The target is uL23, a protein of the large ribosomal subunit, from Polaromonas sp. The site is a largely nonpolar surface where an extended stretch of chain, with exposed backbone, runs beside helices and strands. The binder is a nanobody, numbered sequentially along its chain. All structures and effects on binding here were computed rather than measured, and may be mistaken.

Target sequence: MSAVNSKTKFDEGRLMQVLVAPIVSEKATMIADKTNAVTFKVLQDATKFEIKAAVQLMFKVDVQSVAVLNIKGKTKRFGKSVGRRDNIRKAYVTLKPGQELNLGGESA

Starting nanobody: QVQLVETGGGSVQAGDSLTLSCAASERLSNLLVLGWYRQVPGKEREPVAALYVRVDKTNYADSVEGRFTISRDNAKNTMYLRMSSLKPEDTAVYYCAAVKLSSSLYLNLYWGQGTQVTVSS

A model of the two together, with the target as the first chain:
Amino acid sequence: MSAVNSKTKFDEGRLMQVLVAPIVSEKATMIADKTNAVTFKVLQDATKFEIKAAVQLMFKVDVQSVAVLNIKGKTKRFGKSVGRRDNIRKAYVTLKPGQELNLGGESA
Amino acid sequence: QVQLVETGGGSVQAGDSLTLSCAASERLSNLLVLGWYRQVPGKEREPVAALYVRVDKTNYADSVEGRFTISRDNAKNTMYLRMSSLKPEDTAVYYCAAVKLSSSLYLNLYWGQGTQVTVSS
């Protein structure tokens, strides 16, 4: 057994805000297509590590990987100002399938 | 194979309140996320409110914060969206949604069929 001293310093209050909402899984990315994973809209400044920690905290599951995609807001000319939709940051989350299923509450 | 059925849509005047209901075919405690989304024709479906069940945390879109409230009644397997101070721009088809963890450890997203909300000025 290895005692890996891995310190992850995430504020729980921050982590509970990272996952803005689940969104419709799109066929746009190889990662989403490969896993058919649910995607999330996340905070613009959320890192992969924060997203992983947030999913594990909020769902009590183990995460295998996180991929992120930024969708650039389209620049439009509106009659009065530079109209710009906010950028959207999406996260594609793949859960661990094959290790001892240490999902909360399933088995001893 | 979570079935979700929305009710409560309709036509109202600006400033009115309306509450949408969504009955689920299984216990809400078995779900990870409860959500409400809306879609205006020609646009993508957008999130309105989400409730993360295991931590009891709610999130709202900026455009509805302070006016809309997601809630649930576990005994009735029903979630709700209370919409107050409605505006014409809230006109849309509203969908409830749920995220469930499958037995093969994938997150599955399920949708209702939608209910129309129309807000007249």

At the start, CDR1 and CDR2 covered target M16, M58 and F59, while CDR3 lay against target V38, F40, P97 and L101. Between them, CDR2 and framework Y37 hydrogen-bonded to the target backbone at L19 and P22.

The first variant combined V33L, K57N and N59H. Binder V33 had touched target P22 and F59, K57 had rested on target M16 and M58, and N59 had bonded to the target L19 backbone. The changes were predicted to destabilize the complex greatly, leaving no reliable pose. With three contacts altered at once, none could be singled out.

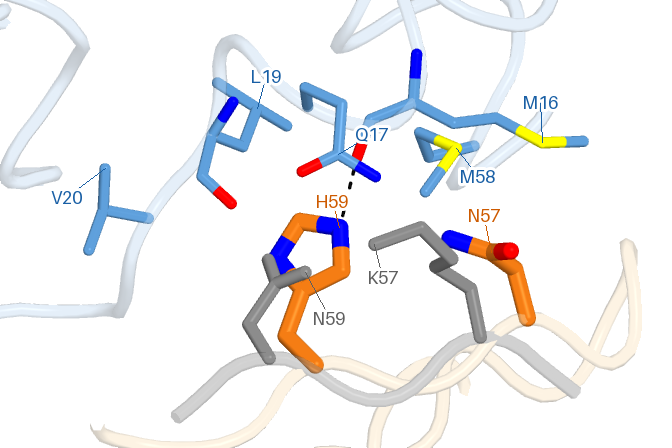
N59H and K57N near target M16, L19 and M58, with old side chains gray, new ones orange and target residues blue. Each close-up shows one of several predicted models, with close polar atoms joined by dashes; only those that persist from model to model count as bonds in the text.

L109V shortened a CDR3 leucine that lay against target V38. A large destabilization was predicted, and the binder could not be placed with confidence. Valine, shorter and branched near the backbone, may have failed to reach this nonpolar patch.

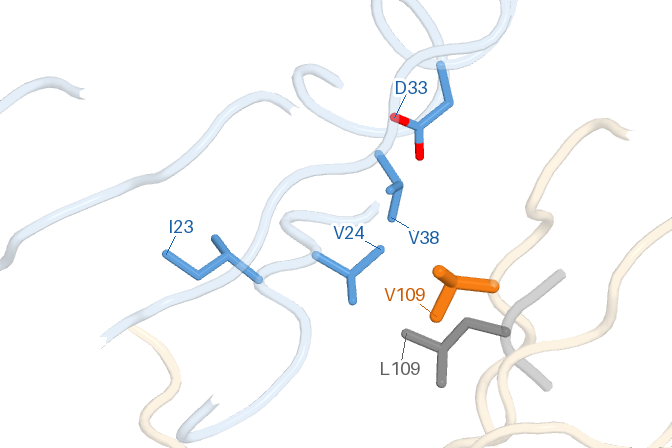
L109V beside target V24, D33 and V38.

Next came V55I, N59S and L109Y, at residues that had touched, respectively, target M16 and M58, the L19 backbone, and V38. This variant was predicted to be much less stable in complex and had no dependable pose. Serine may have been too short for the backbone bond, or tyrosine too bulky.

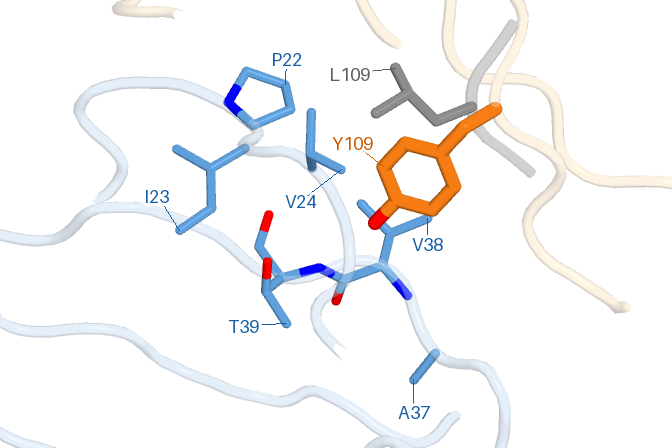
L109Y near target V24 and V38, laid onto the earlier design's pose.

Y52W enlarged a CDR2 residue that bonded to the target L19 backbone and nestled among L19, M58 and F59. The prediction was a sharply destabilized complex, with no credible pose. Tryptophan lacks the hydroxyl and has a wider ring, so it probably could not fill both roles.

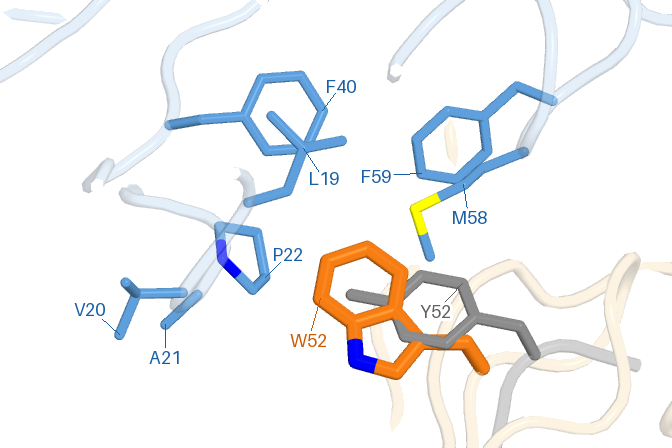
Y52W among target L19, P22, M58 and F59.

A50S added a hydroxyl to a CDR2 residue that only grazed target V20. It was predicted to destabilize the complex severely. The serine brushed target A21 and P22, while binder Y37 gained target V24 and binder Y106 gained target N36. These contacts did not explain the loss, though partly burying a polar group could have been costly.

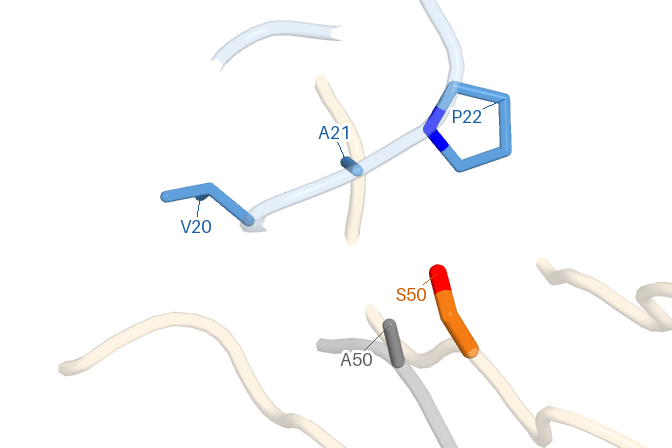
A50S beside target V20, A21 and P22.

Another variant joined S29F, A50P and L105G. Binder S29 had no lasting contact, A50 skimmed target V20, and L105 leaned on target P97 and L101. Together they were predicted to stabilize the complex, and all three were carried forward in a new running best. P50 settled against target A21, G105 made a backbone-to-backbone hydrogen bond with target Q99, and F29 found no steady partner. The pose shifted: binder Y37 and A97 reached target V24, and L109 reached target A28, while binder L107 left target F40. Glycine may have let CDR3 approach more closely, but no change was isolated.

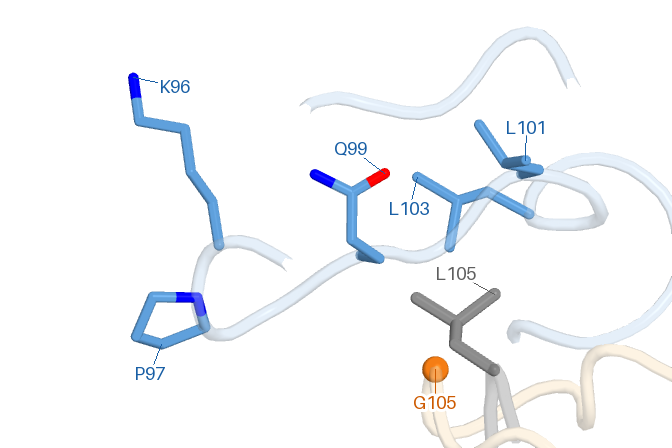
L105G near target P97, Q99 and L101.

S103A removed a hydroxyl from a CDR3 residue that scarcely met target E100. Predicted stability was essentially unchanged, and the running best stood. The alanine only brushed target Q99, suggesting a peripheral position.

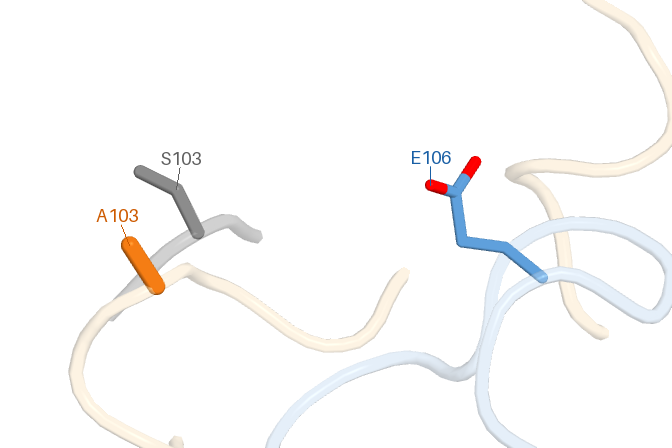
S103A with target E106.

V99I lengthened a CDR3 residue resting on target P22. This was predicted to stabilize the complex and became the running best. The isoleucine kept that contact, while binder P50 gained target P22 and Y52 gained target F40. The extra carbon may have tightened the packing around the target proline.

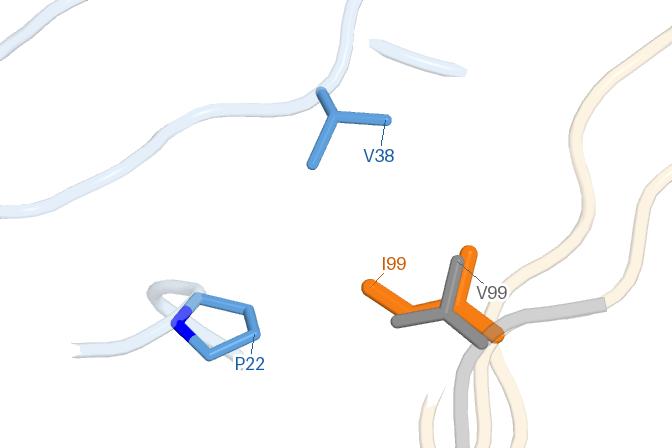
V99I beside target P22 and V38.

S103A was then tried on this design, where the serine had no persistent contact. It made no appreciable difference to predicted stability and was not kept. The alanine grazed target Q99 and L101, and binder N59 gained a bond to the target M16 backbone, apparently to little effect.

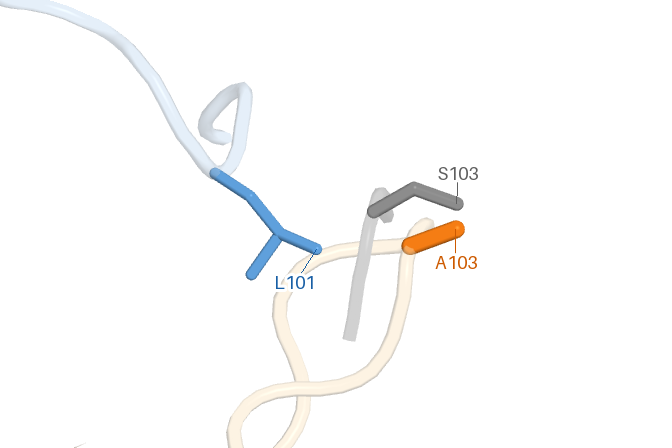
S103A near target L101.

L32Y, I99V and S103A followed together. Binder L32 had touched target F59, I99 had touched target P22, and S103 had no regular partner. The set was predicted to destabilize the complex. Y32 spread across target F59, V61 and L101, V99 retained P22, and binder R27 formed a salt bridge with target E106. However, Y52 lost target F40, and G105 lost a backbone hydrogen bond to target N36. Those losses may have outweighed the gains.

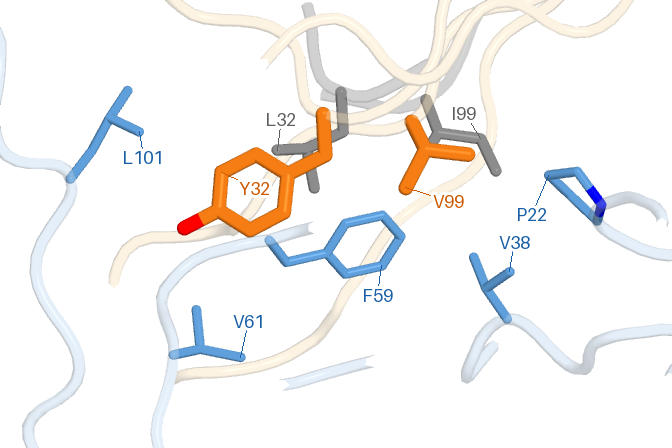
L32Y and I99V with target P22, F59, V61 and L101.

The next variant paired L32Y, at the contact with target F59, with T58P and S103A, whose original residues had no steady hold on the target. The complex was predicted to be strongly destabilized, and no trustworthy pose emerged. Proline restricts the backbone and might have distorted CDR2.

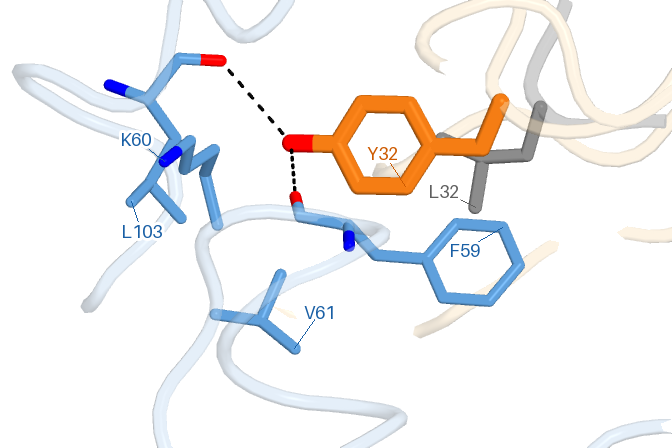
L32Y near target F59, K60 and V61.

L32Y and T58P were also combined with I99V, altering the contacts with target F59 and P22 along with the noncontacting threonine. Again a large destabilization was predicted, without a reliable pose. The proline was a shared suspect, though so was the tyrosine.

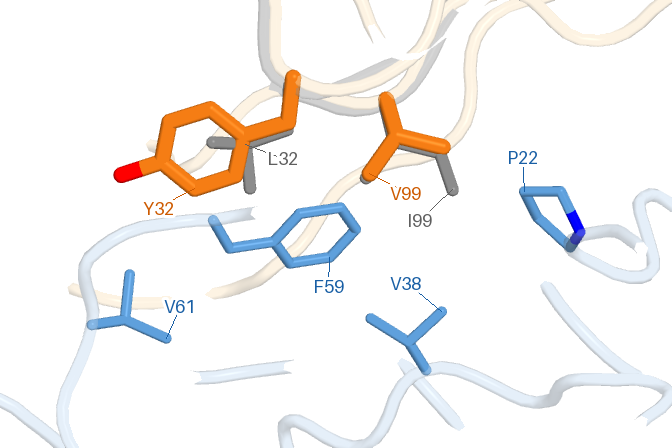
L32Y and I99V near target P22 and F59, laid onto the earlier design's pose.

F29Y, L32I and Y52W came next. Binder F29 had grazed target S107 and L32 had met target F59, while Y52 bonded to the target L19 backbone and touched L19, P22, F40, M58 and F59. Predicted stability fell steeply, and the pose was uncertain. Given its earlier effect alone, Y52W was the likeliest cause.

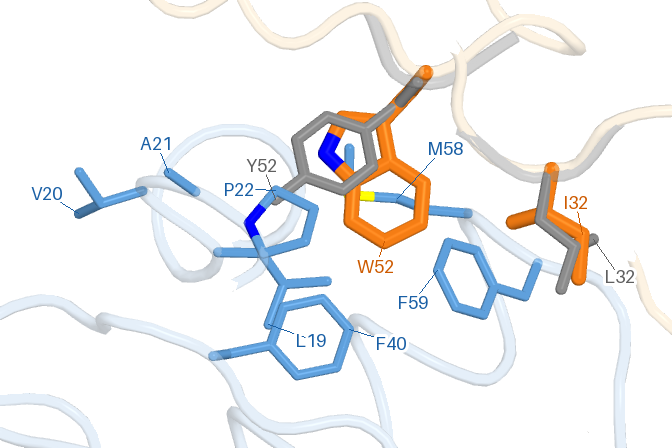
Y52W and L32I near target L19, M58 and F59, laid onto the earlier design's pose.

T58P was then made by itself, replacing a threonine with no steady target contact. It was predicted to destabilize the complex greatly. The proline made no contact either, so the effect was probably indirect. Losing the backbone NH could have disturbed the strand carrying binder K57 and N59.

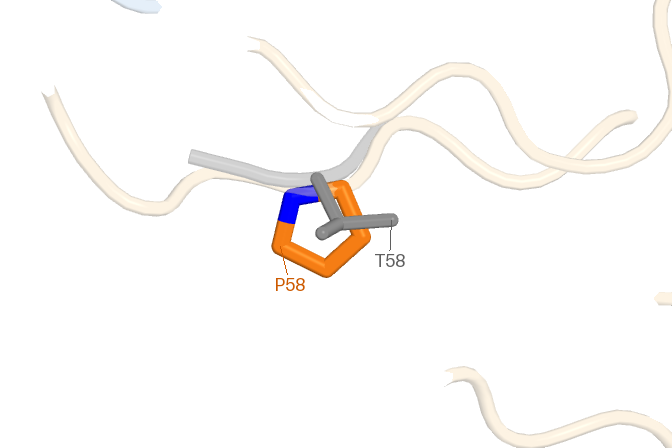
T58P, with no target residue close enough to be drawn.

L32Y, N59A and S102M formed another variant. Binder L32 had rested on target F59, N59 had bonded to the backbone of target L19 and V20, and S102 had no consistent partner. The predicted result was a far less stable complex with no dependable pose. Alanine cannot make side-chain hydrogen bonds, which made N59A a plausible but unproven cause.

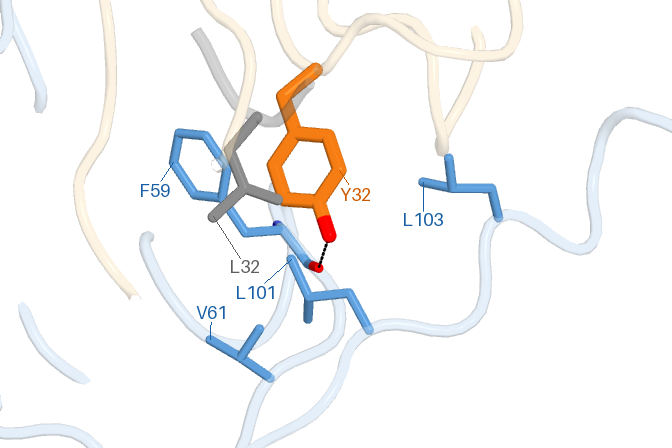
L32Y beside target F59, V61 and L101.

L32Y and I99V, at the contacts with target F59 and P22, were next joined by K100A, at a CDR3 lysine with no lasting contact. The combination was predicted to stabilize the complex, and all three entered the running best. Y32 covered target F59, V61 and L101, V99 met target P22 and V38, and A100 stayed clear. Binder Y37 gained packing on target P22, R45 reached target V24, and K57 bonded to the target M16 backbone. Meanwhile P50 and Y52 lost target P22, and Y52 lost target F40. The same pair had fared worse with S103A, itself neutral, which pointed to K100A in this setting. Removing the lysine may have helped CDR3 settle, though its contacts offered no explanation.

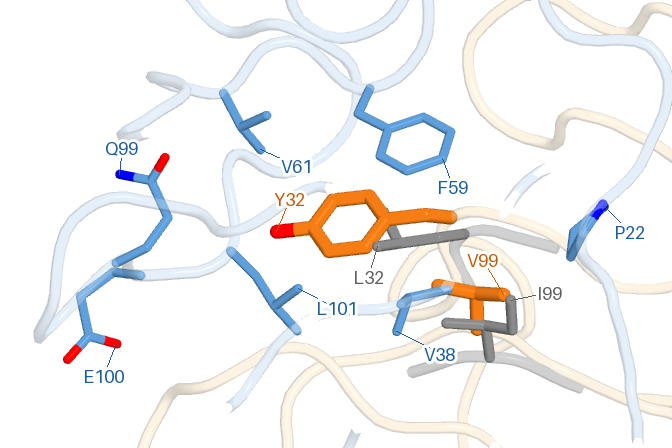
L32Y and I99V among target P22, V38, F59, V61 and L101.

T58P was repeated on this design, where the threonine still lacked a steady contact. The prediction was a large loss of complex stability. The proline remained off the target and binder R54 gained packing on target F59, but N59 lost its bond to the L19 backbone, Y37 its packing on P22, and A97 its contact with V24. This fitted a CDR2 distortion spreading across the interface.

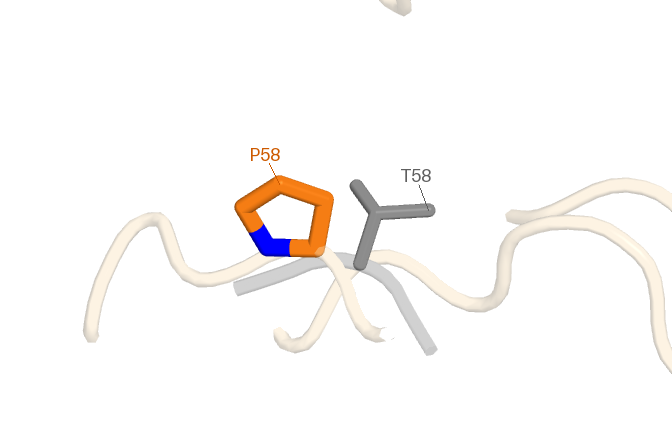
T58P, with no target residue near enough to show.

K57E, A97V and L109F were made together. Binder K57 had both touched and hydrogen-bonded to target M16, A97 had met target V24, and L109 had lain against target A28 and V38. They were predicted to destabilize the complex heavily, and no convincing pose was found. Either the charge reversal or crowding by the two larger side chains could have been responsible.

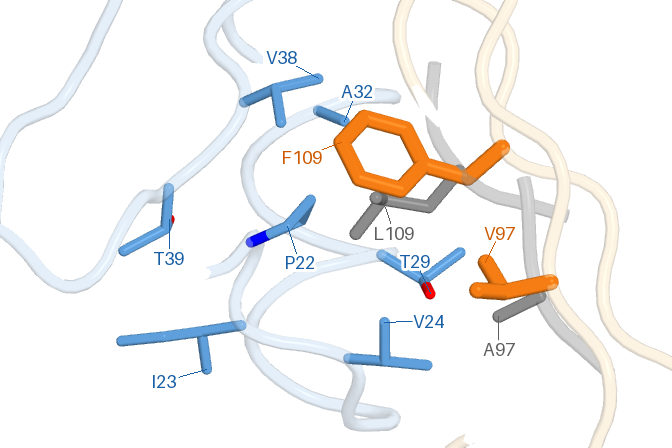
L109F and A97V near target V24, T29 and V38, laid onto the earlier design's pose.

V33L, P50L and N59T changed residues that had met, respectively, target P22 and F59, target A21, and the backbone of target L19 and V20. Here the complex was predicted to be much destabilized. Both leucines kept their predecessors' partners, but T59 had none. Binder R54 and V55 gained packing on target F59 and K60, respectively, while Y52 lost packing on L19, V55 lost M16, and K57 lost its bond to M16. CDR2 seemed to have slipped, through either the missing amide or the added bulk.

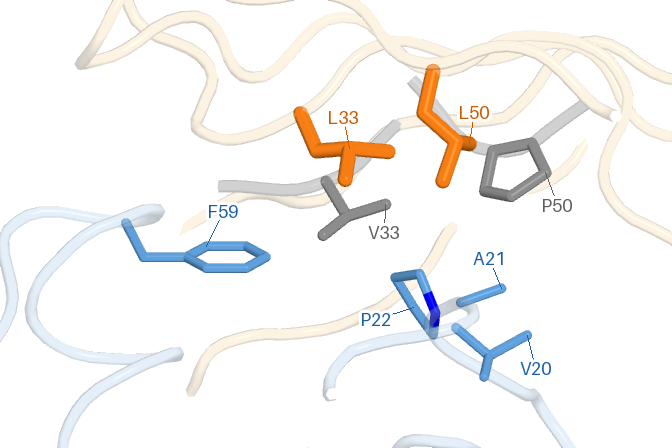
V33L and P50L beside target A21, P22 and F59.

The best design overall came from the variant with L32Y, I99V and K100A. It differed from the start by S29F, L32Y, A50P, K100A and L105G, and was predicted to form a far more stable complex, with a confidently modelled interface.

Final nanobody: QVQLVETGGGSVQAGDSLTLSCAASERLFNLYVLGWYRQVPGKEREPVAPLYVRVDKTNYADSVEGRFTISRDNAKNTMYLRMSSLKPEDTAVYYCAAVALSSSGYLNLYWGQGTQVTVSS

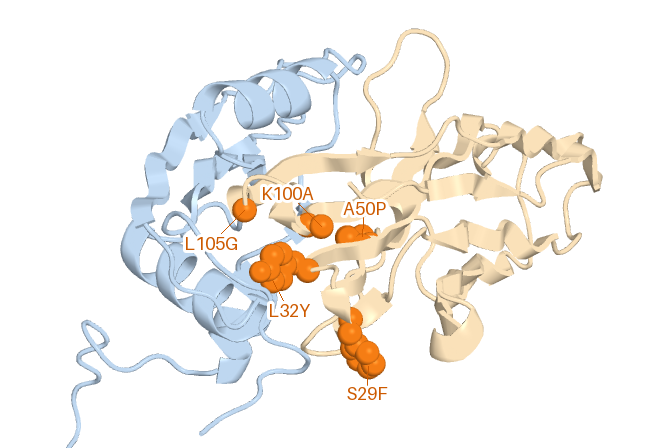
The final complex, with the target pale blue, the binder pale orange and side chains that differ from the start as orange spheres.

The predictions favored a binder that hydrogen-bonds to the target's exposed backbone from M16 to P22, using Y37, Y52, K57 and N59, and surrounds those bonds with closely fitted nonpolar side chains. On the binder, that meant tyrosine at 32 over target F59 and V61, valine at 33 and valine or isoleucine at 99 against P22, and proline at 50 against A21. It also meant V55 on target M16 and M58, leucines at 107 and 109 on V38, and A97 and W111 on V24. Glycine at 105 and alanine at 100 were favored within combinations, and position 103 accepted serine or alanine. The predictions argued most directly against tryptophan at 52, serine at 50, proline at 58 and valine at 109. Every variant replacing N59 or enlarging L109 also fared poorly, though always alongside other changes.